Engineer: How does a minibinder grip a site made largely of loops, with backbone groups, small hydroxyls and charged side chains that could all pair with water instead? The target is the BRCT domain of Parabacteroides distasonis DNA ligase.

Target: NRSEKLKGLTIVISGTFSKHSRDEYKAMIEQHGGKNSGSVSGKTDYILAGENMGPAKLEKAAKLGVKIINEDAFLNMLE

Starting binder: SKEDRQFRRMMEGKYGPAMRAGDRAGLRAGVRFVRRLQRDTVEEYREEIRDAESPEERRRLRRYLRRFLREPAPEMRRFIARLERLLAQ

Predicted complex (target, then binder):
């Protein structure tokens, strides 16, 4: 299942999801060559957001212009 | 609430067939799913508390987390209880 589809990308996970757990998404990011970061920063390429994304991550995303994608969009990147 | 209705729709879609058919593996998967959802919610609160921008926001988030640990959303609790009753049959 390893690939390089997310090579060079830093992704933060926020909220809760219907298709996979947060831990599963963390593993998918690493398996496809990406970096999972626990905090939003200027280096963040995407926030993978589910339901109930917290206000701190939401505020940082707006301040820093970080793109937010849902789980369907994320999974499409891995196809 | 909007969140409760969304949860109910998701659970009906994912586990409705298993509940109607008495599919025990599906029922157990449903319990595991909601418990993981509860764990993931706690993780999000903890990350938010760590990164809170002000002491007041941090205190508010800590109150929400304490409440959630004591009493998860009523719909989640009801759904697990329903599945466990079916499993006990």
């Amino acid at each position: 299942n390893r690939s390089e589809k997310l090579k060079g990308l830093t992704i933060v996970i926020s909220g809760t999801f219907s298709k996979h757990s947060r831990d599963e998404y963390k593993a998918m990011i690493e398996q496809h060559g990406g970096k999972n970061s626990g905090s939003v920063s200027g280096k963040t390429d995407y926030i993978l957001a589910g339901e109930n994304m917290g206000p701190a991550k939401l505020e940082k995303a707006a301040k820093l212009g970080v793109k937010i994608i849902n789980e369907d969009a994320f999974l499409n990147m891995l196809e | 609430s909007k969140e409760d209705r969304q949860f109910r729709r998701m659970m009906e879609g994912k586990y409705g067939p298993a509940m109607r058919a008495g599919d025990r593996a599906g029922l157990r998967a449903g319990v595991r799913f909601v418990r993981r959802l509860q764990r993931d919610t706690v993780e999000e609160y903890r990350e938010e508390i760590r990164d809170a921008e002000s002491p007041e926001e941090r205190r508010r988030l800590r109150r929400y987390l304490r409440r959630f640990l004591r009493e998860p959303a009523p719909e989640m609790r009801r759904f697990i209880a329903r599945l466990e009753r079916l499993l006990a049959q």

Analyst: It has to repay the cost of displacing that water. All structures and binding effects here are computed, so they are informed guesses rather than measurements.

Engineer: Each step modifies the current lead, initially the starting binder. What is the expected outcome of K to E at position 2 with E to D at position 44?

Analyst: Probably diminished binding. Position 2, in helix 1, makes no lasting contact either way. In helix 2, the shorter D44 keeps the salt bridges to target R22 and K57 but loses a hydrogen bond to the target's G54 backbone. The binder shifts, losing contacts with target S18. Neither swap can be blamed alone.

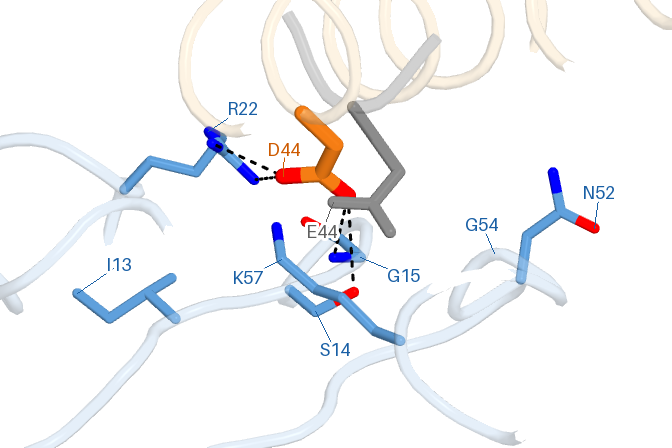
E to D at position 44, old side chain gray and new orange, with target residues including S14, R22 and K57 in blue. The close-ups each come from a single predicted structure, whose polar contacts are dashed; only those that persist from model to model count as bonds in the text.

Engineer: With E to D at position 57, is binding stronger or weaker?

Analyst: Weaker, by prediction. This helix 3 residue goes from grazing target P55 to forming a salt bridge with target K60. However, the binder moves, and its M10, K14 and F33 lose their contacts with target S18, which may outweigh the gain.

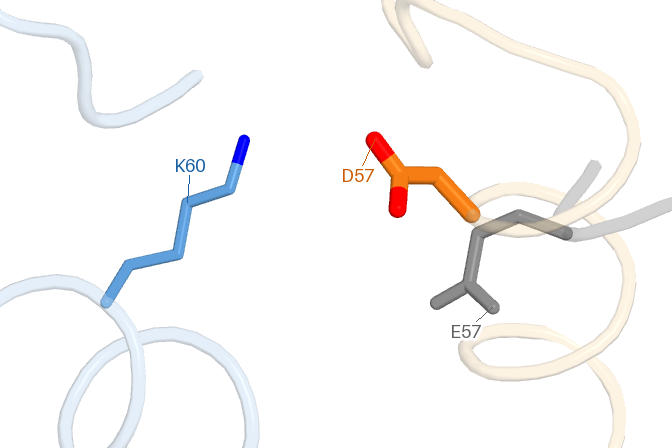
E to D at position 57 near target K60, with the old binder laid onto the new pose.

Engineer: Should I expect a boost from E to K at position 44 with E to S at position 57?

Analyst: No, expect a steep decline, with no reliable placement of the binder. Its E44 pairs with target R22 and K57, so lysine plausibly turns attraction into repulsion. Binder E57 only brushes the target, though that swap could contribute.

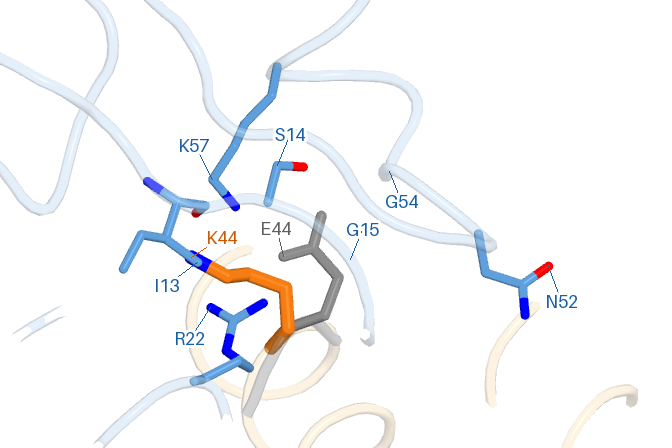
E to K at position 44, overlaid on the earlier pose, with target S14, R22 and K57.

Engineer: Estimate whether M to S at position 10 with K to Q at position 14 improves, impairs or maintains binding.

Analyst: Likely impairs. Both helix 1 residues leave target S18 for target E51, which serine hydrogen-bonds and glutamine hardly reaches. The binder repositions, and its E43 loses a salt bridge to target R22, so the cost may extend into helix 2.

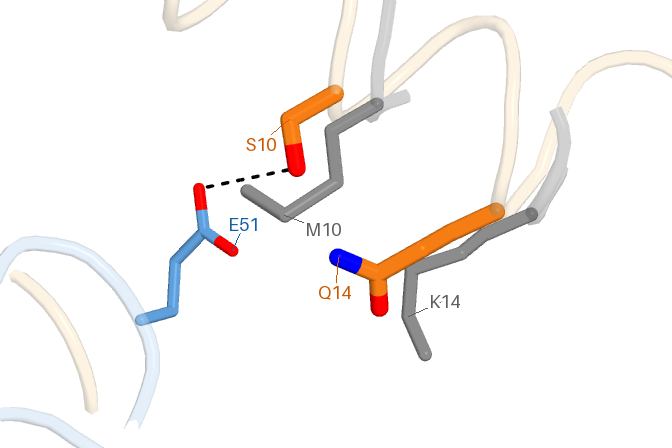
M to S at position 10 and K to Q at position 14 near target E51, with the old binder laid onto the new pose.

Engineer: What is expected from D to L at position 4 with E to D at position 44?

Analyst: Probably improved binding, and this becomes the current lead. D44 retains the salt bridges and the hydrogen bonds to target S14 and the G15 backbone, and now rests against target G54. Binder F33 gains contact with target T16. Position 4 has no stable contact before or after, though leucine generally suits a helix better than aspartate. D44 also appears in the first step, so its companion swap seems to matter.

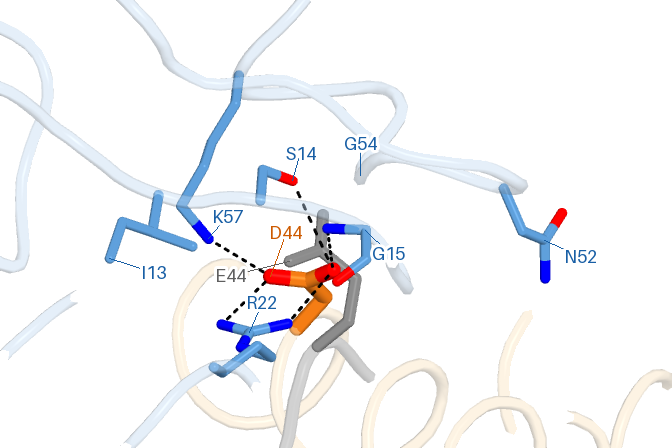
E to D at position 44 among target S14, G15, R22, G54 and K57.

Engineer: Stronger or weaker for L to F at position 37 with D to Y at position 40?

Analyst: Much weaker, as modelled. In helix 2, F37 still touches target N52 but loses T16, while Y40 lies against target T16 and R22 without aspartate's hydrogen bond to T16. Binder F33 loses target F17 and S18. The bulky rings may fit poorly against this loop.

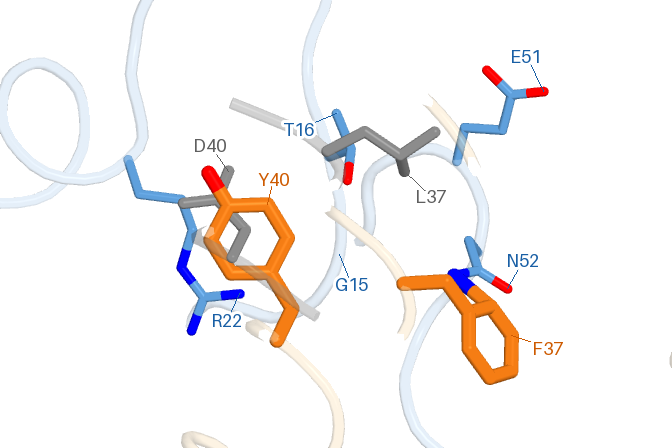
L to F at position 37 and D to Y at position 40, with target T16, R22 and N52.

Engineer: Should E to K at position 48 with E to V at position 53 boost binding?

Analyst: No, expect a large drop, and no dependable bound arrangement. Binder E48 lies along target G54 through K57, hydrogen-bonding to the backbone of A56 and K57. Such amides near a helix's start generally welcome a carboxylate, which lysine cannot imitate. Valine also removes the binder loop's salt bridge to target K60, so both swaps may hurt.

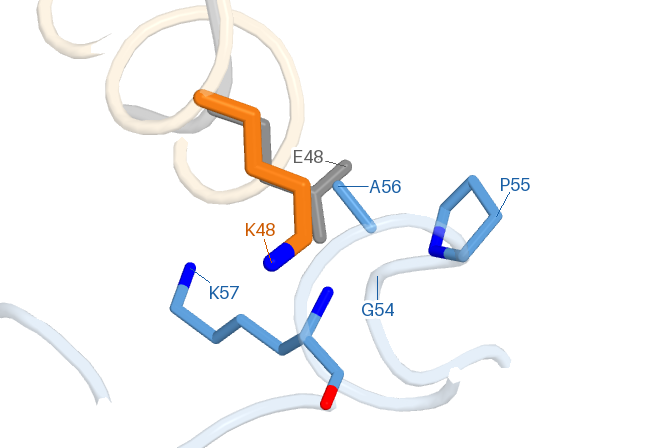
E to K at position 48, overlaid on the earlier pose, with target G54, P55, A56 and K57.

Engineer: Does L to S at position 37 improve, impair or maintain binding?

Analyst: Likely impairs it severely. Leucine sits against target T16 and N52, whereas serine only hydrogen-bonds to N52. Binder K14 and F33 also let go of target S18. Leucine's nonpolar bulk may help seat this whole region.

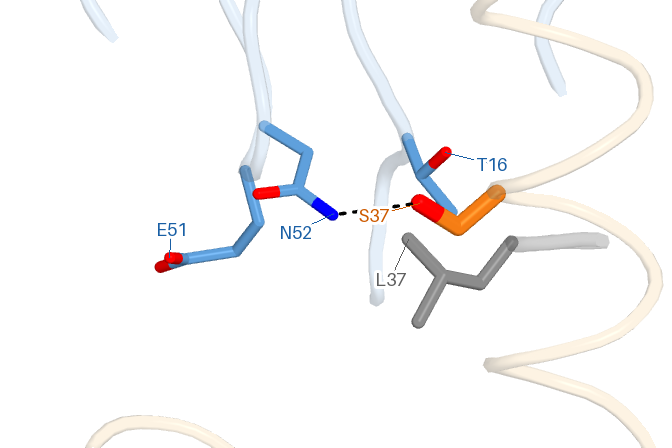
L to S at position 37, with target T16, E51 and N52.

Engineer: What is the expected outcome of F to L at position 33 with R to Y at position 36?

Analyst: Probably greatly diminished binding. In the current lead, F33 spans target T16, F17, S18 and E51, and R36 leans on target S21. Leucine may be too small to replace the ring, but the variant has no trustworthy pose and the swaps' effects cannot be separated.

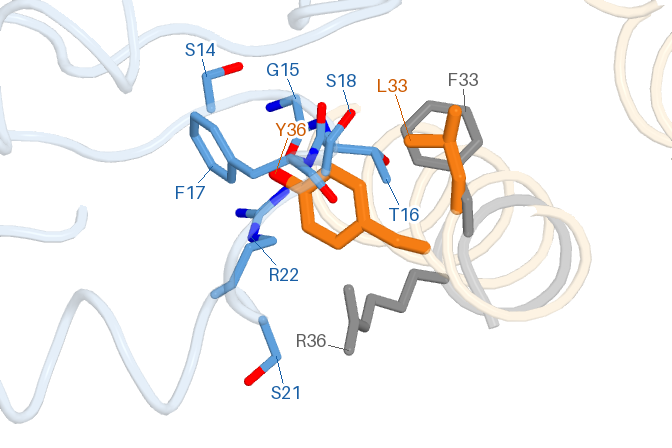
F to L at position 33 and R to Y at position 36, overlaid on the earlier pose, with target T16, F17, S18 and S21.

Engineer: Pick the word for G to R at position 13 with A to I at position 73: stronger or weaker?

Analyst: Stronger is the prediction, so both join the current lead. Where glycine makes no lasting contact, arginine reaches from helix 1 to form a salt bridge with target E51. Binder R50 also gains a hydrogen bond to the target's G38 backbone. The bridge is a tempting explanation, but position 73 in helix 3, though off the interface, could help indirectly.

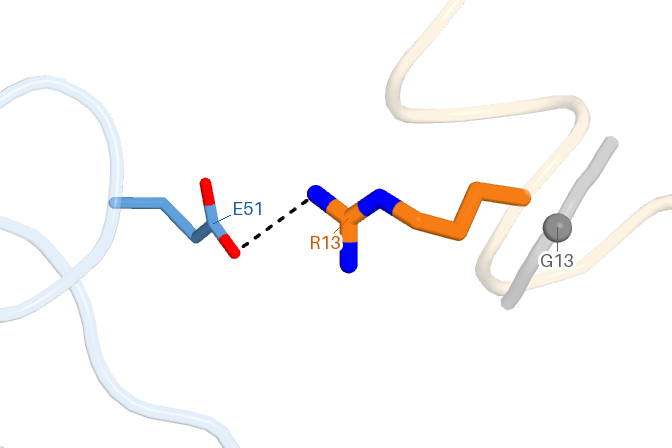
G to R at position 13, with target E51.

Engineer: Should I expect M to L at position 10 to boost binding?

Analyst: No, expect a sharp decline. Either side chain touches target E51, so the local contacts don't explain it. Farther away, binder D44 loses target G54 and binder R50 loses target G38. Perhaps branched leucine seats the helices differently from flexible methionine.

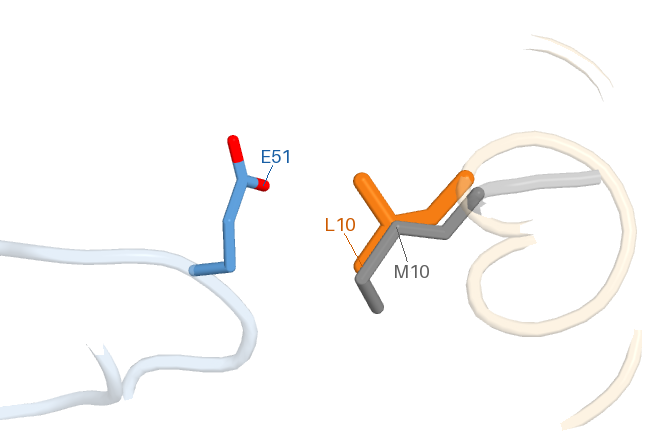
M to L at position 10, with target E51.

Engineer: What is your estimate for D to N at position 44?

Analyst: It likely impairs binding greatly. Asparagine is similar in size but neutral. It hydrogen-bonds to target R22 and the G15 and N52 backbone, yet the salt bridges to R22 and K57 vanish. The binder shifts, parting its R13 from target E51. This lone swap suggests that negative charge matters here.

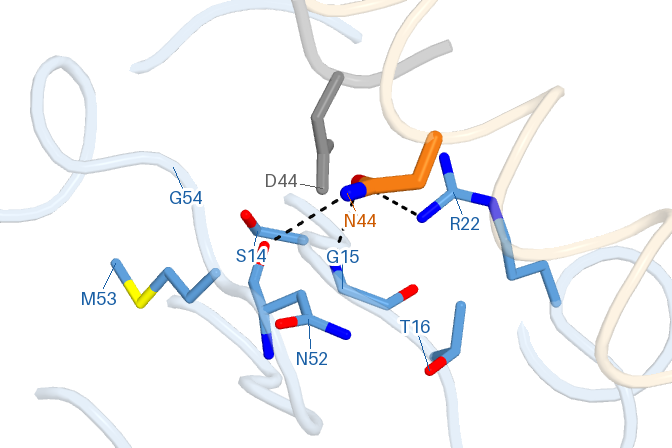
D to N at position 44, with target S14, G15, R22 and N52.

Engineer: What should come of K to I at position 14 with L to R at position 37?

Analyst: Probably much poorer binding, with no convincing placement. Isoleucine cannot reproduce lysine's side-chain hydrogen bond to target S18, and arginine puts a long, charged group where leucine meets target T16 and N52. Either could be responsible.

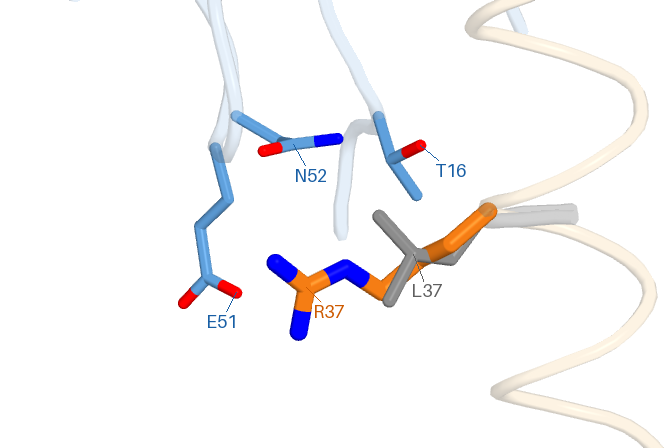
L to R at position 37, with target T16, E51 and N52.

Engineer: Stronger or weaker with F to I at position 7?

Analyst: Predicted stronger, and it enters the current lead. Phenylalanine has no consistent target contact, while isoleucine nestles against target N52 as binder L37 gives that contact up. Binder K14 also gains contact with target E51. The smaller side chain may let helix 1 settle more snugly.

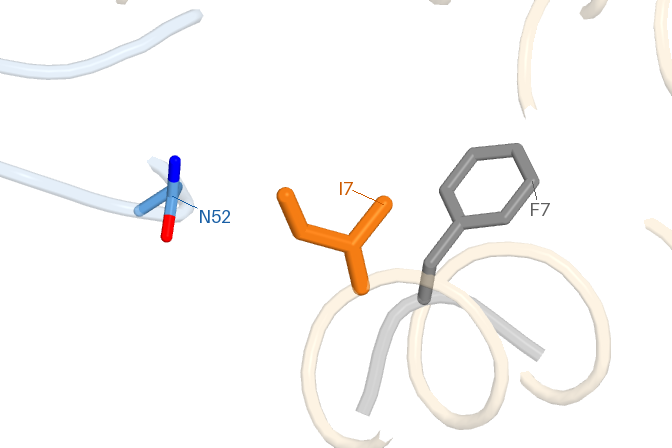
F to I at position 7, with target N52.

Engineer: Should I expect a boost from L to R at position 61?

Analyst: No, expect about the same binding, so the current lead keeps leucine. From helix 3, leucine rests on target A56, which arginine merely skims. That contact seems to contribute little.

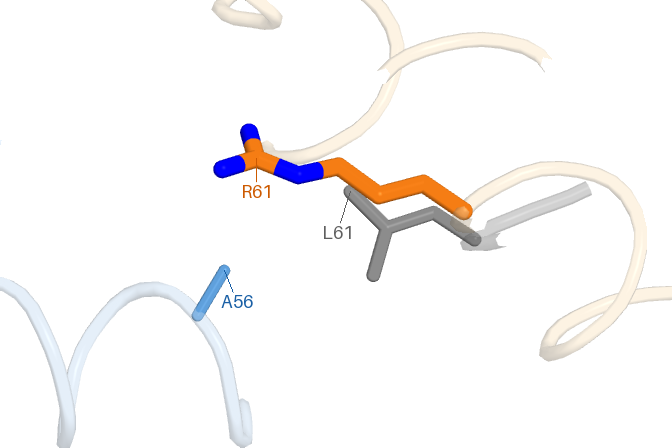
L to R at position 61, with target A56.

Engineer: Estimate the effect of I to F at position 7 with D to Y at position 40.

Analyst: Likely a major impairment. Restoring phenylalanine removes position 7's contact with target N52. Tyrosine stays against target R22 but loses aspartate's hydrogen bonds to T16 and R22, while binder K14 releases target S18. The reversal presumably explains part of the drop, and tyrosine is suspect because both steps containing it fare badly.

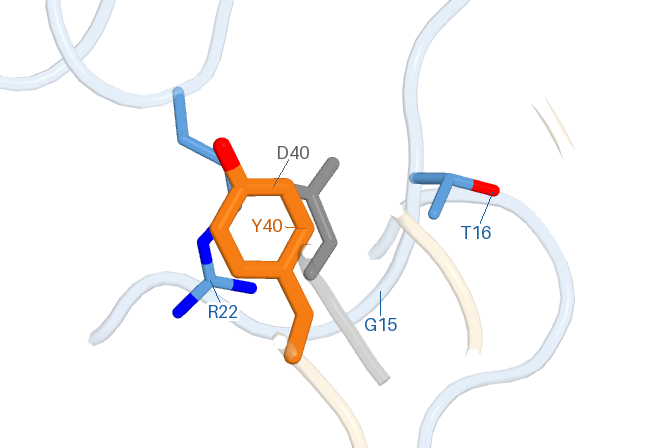
D to Y at position 40, with target G15, T16 and R22.

Engineer: Which design comes out best overall?

Analyst: The one carrying L4, I7, R13, D44 and I73. It is predicted to bind far better than the start, with a confidently modelled interface.

Its sequence: SKELRQIRRMMERKYGPAMRAGDRAGLRAGVRFVRRLQRDTVEDYREEIRDAESPEERRRLRRYLRRFLREPIPEMRRFIARLERLLAQ

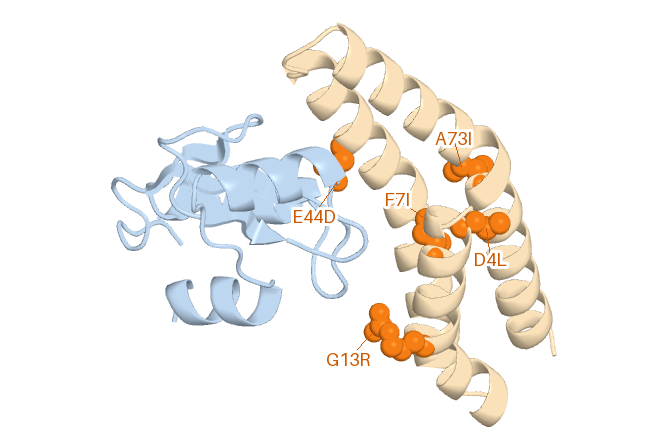
The final complex, target pale blue and binder pale orange, with side chains that differ from the start as orange spheres.

Engineer: So what does this target want from a binder?

Analyst: The predictions favor an acidic face on helix 2. Binder E43, D44 and E47 engage the patch formed by target R22, K26 and K57, with the clearest case for a carboxylate at position 44. Binder D40 hydrogen-bonds to target T16, and binder E48 to the backbone of target A56 and K57.

Beside those acids, they favor closely fitted nonpolar side chains: aromatic F33 over target T16 to S18, L37 on target T16, I7 on target N52 and flexible M10 on target E51. Basic R13 and K14 reach target E51 and S18 respectively. Support for positions 13, 14, 33, 40 and 48 comes only from paired swaps.

They argue against neutralizing position 44, putting serine at 37 or putting leucine at 10. Less certainly, they disfavor lysine at 44 or 48, bulkier residues at 37 or 40, and losing the ring at 33. A new polar contact seems a poor trade when it unseats the binder from the target's T16 to S18 loop.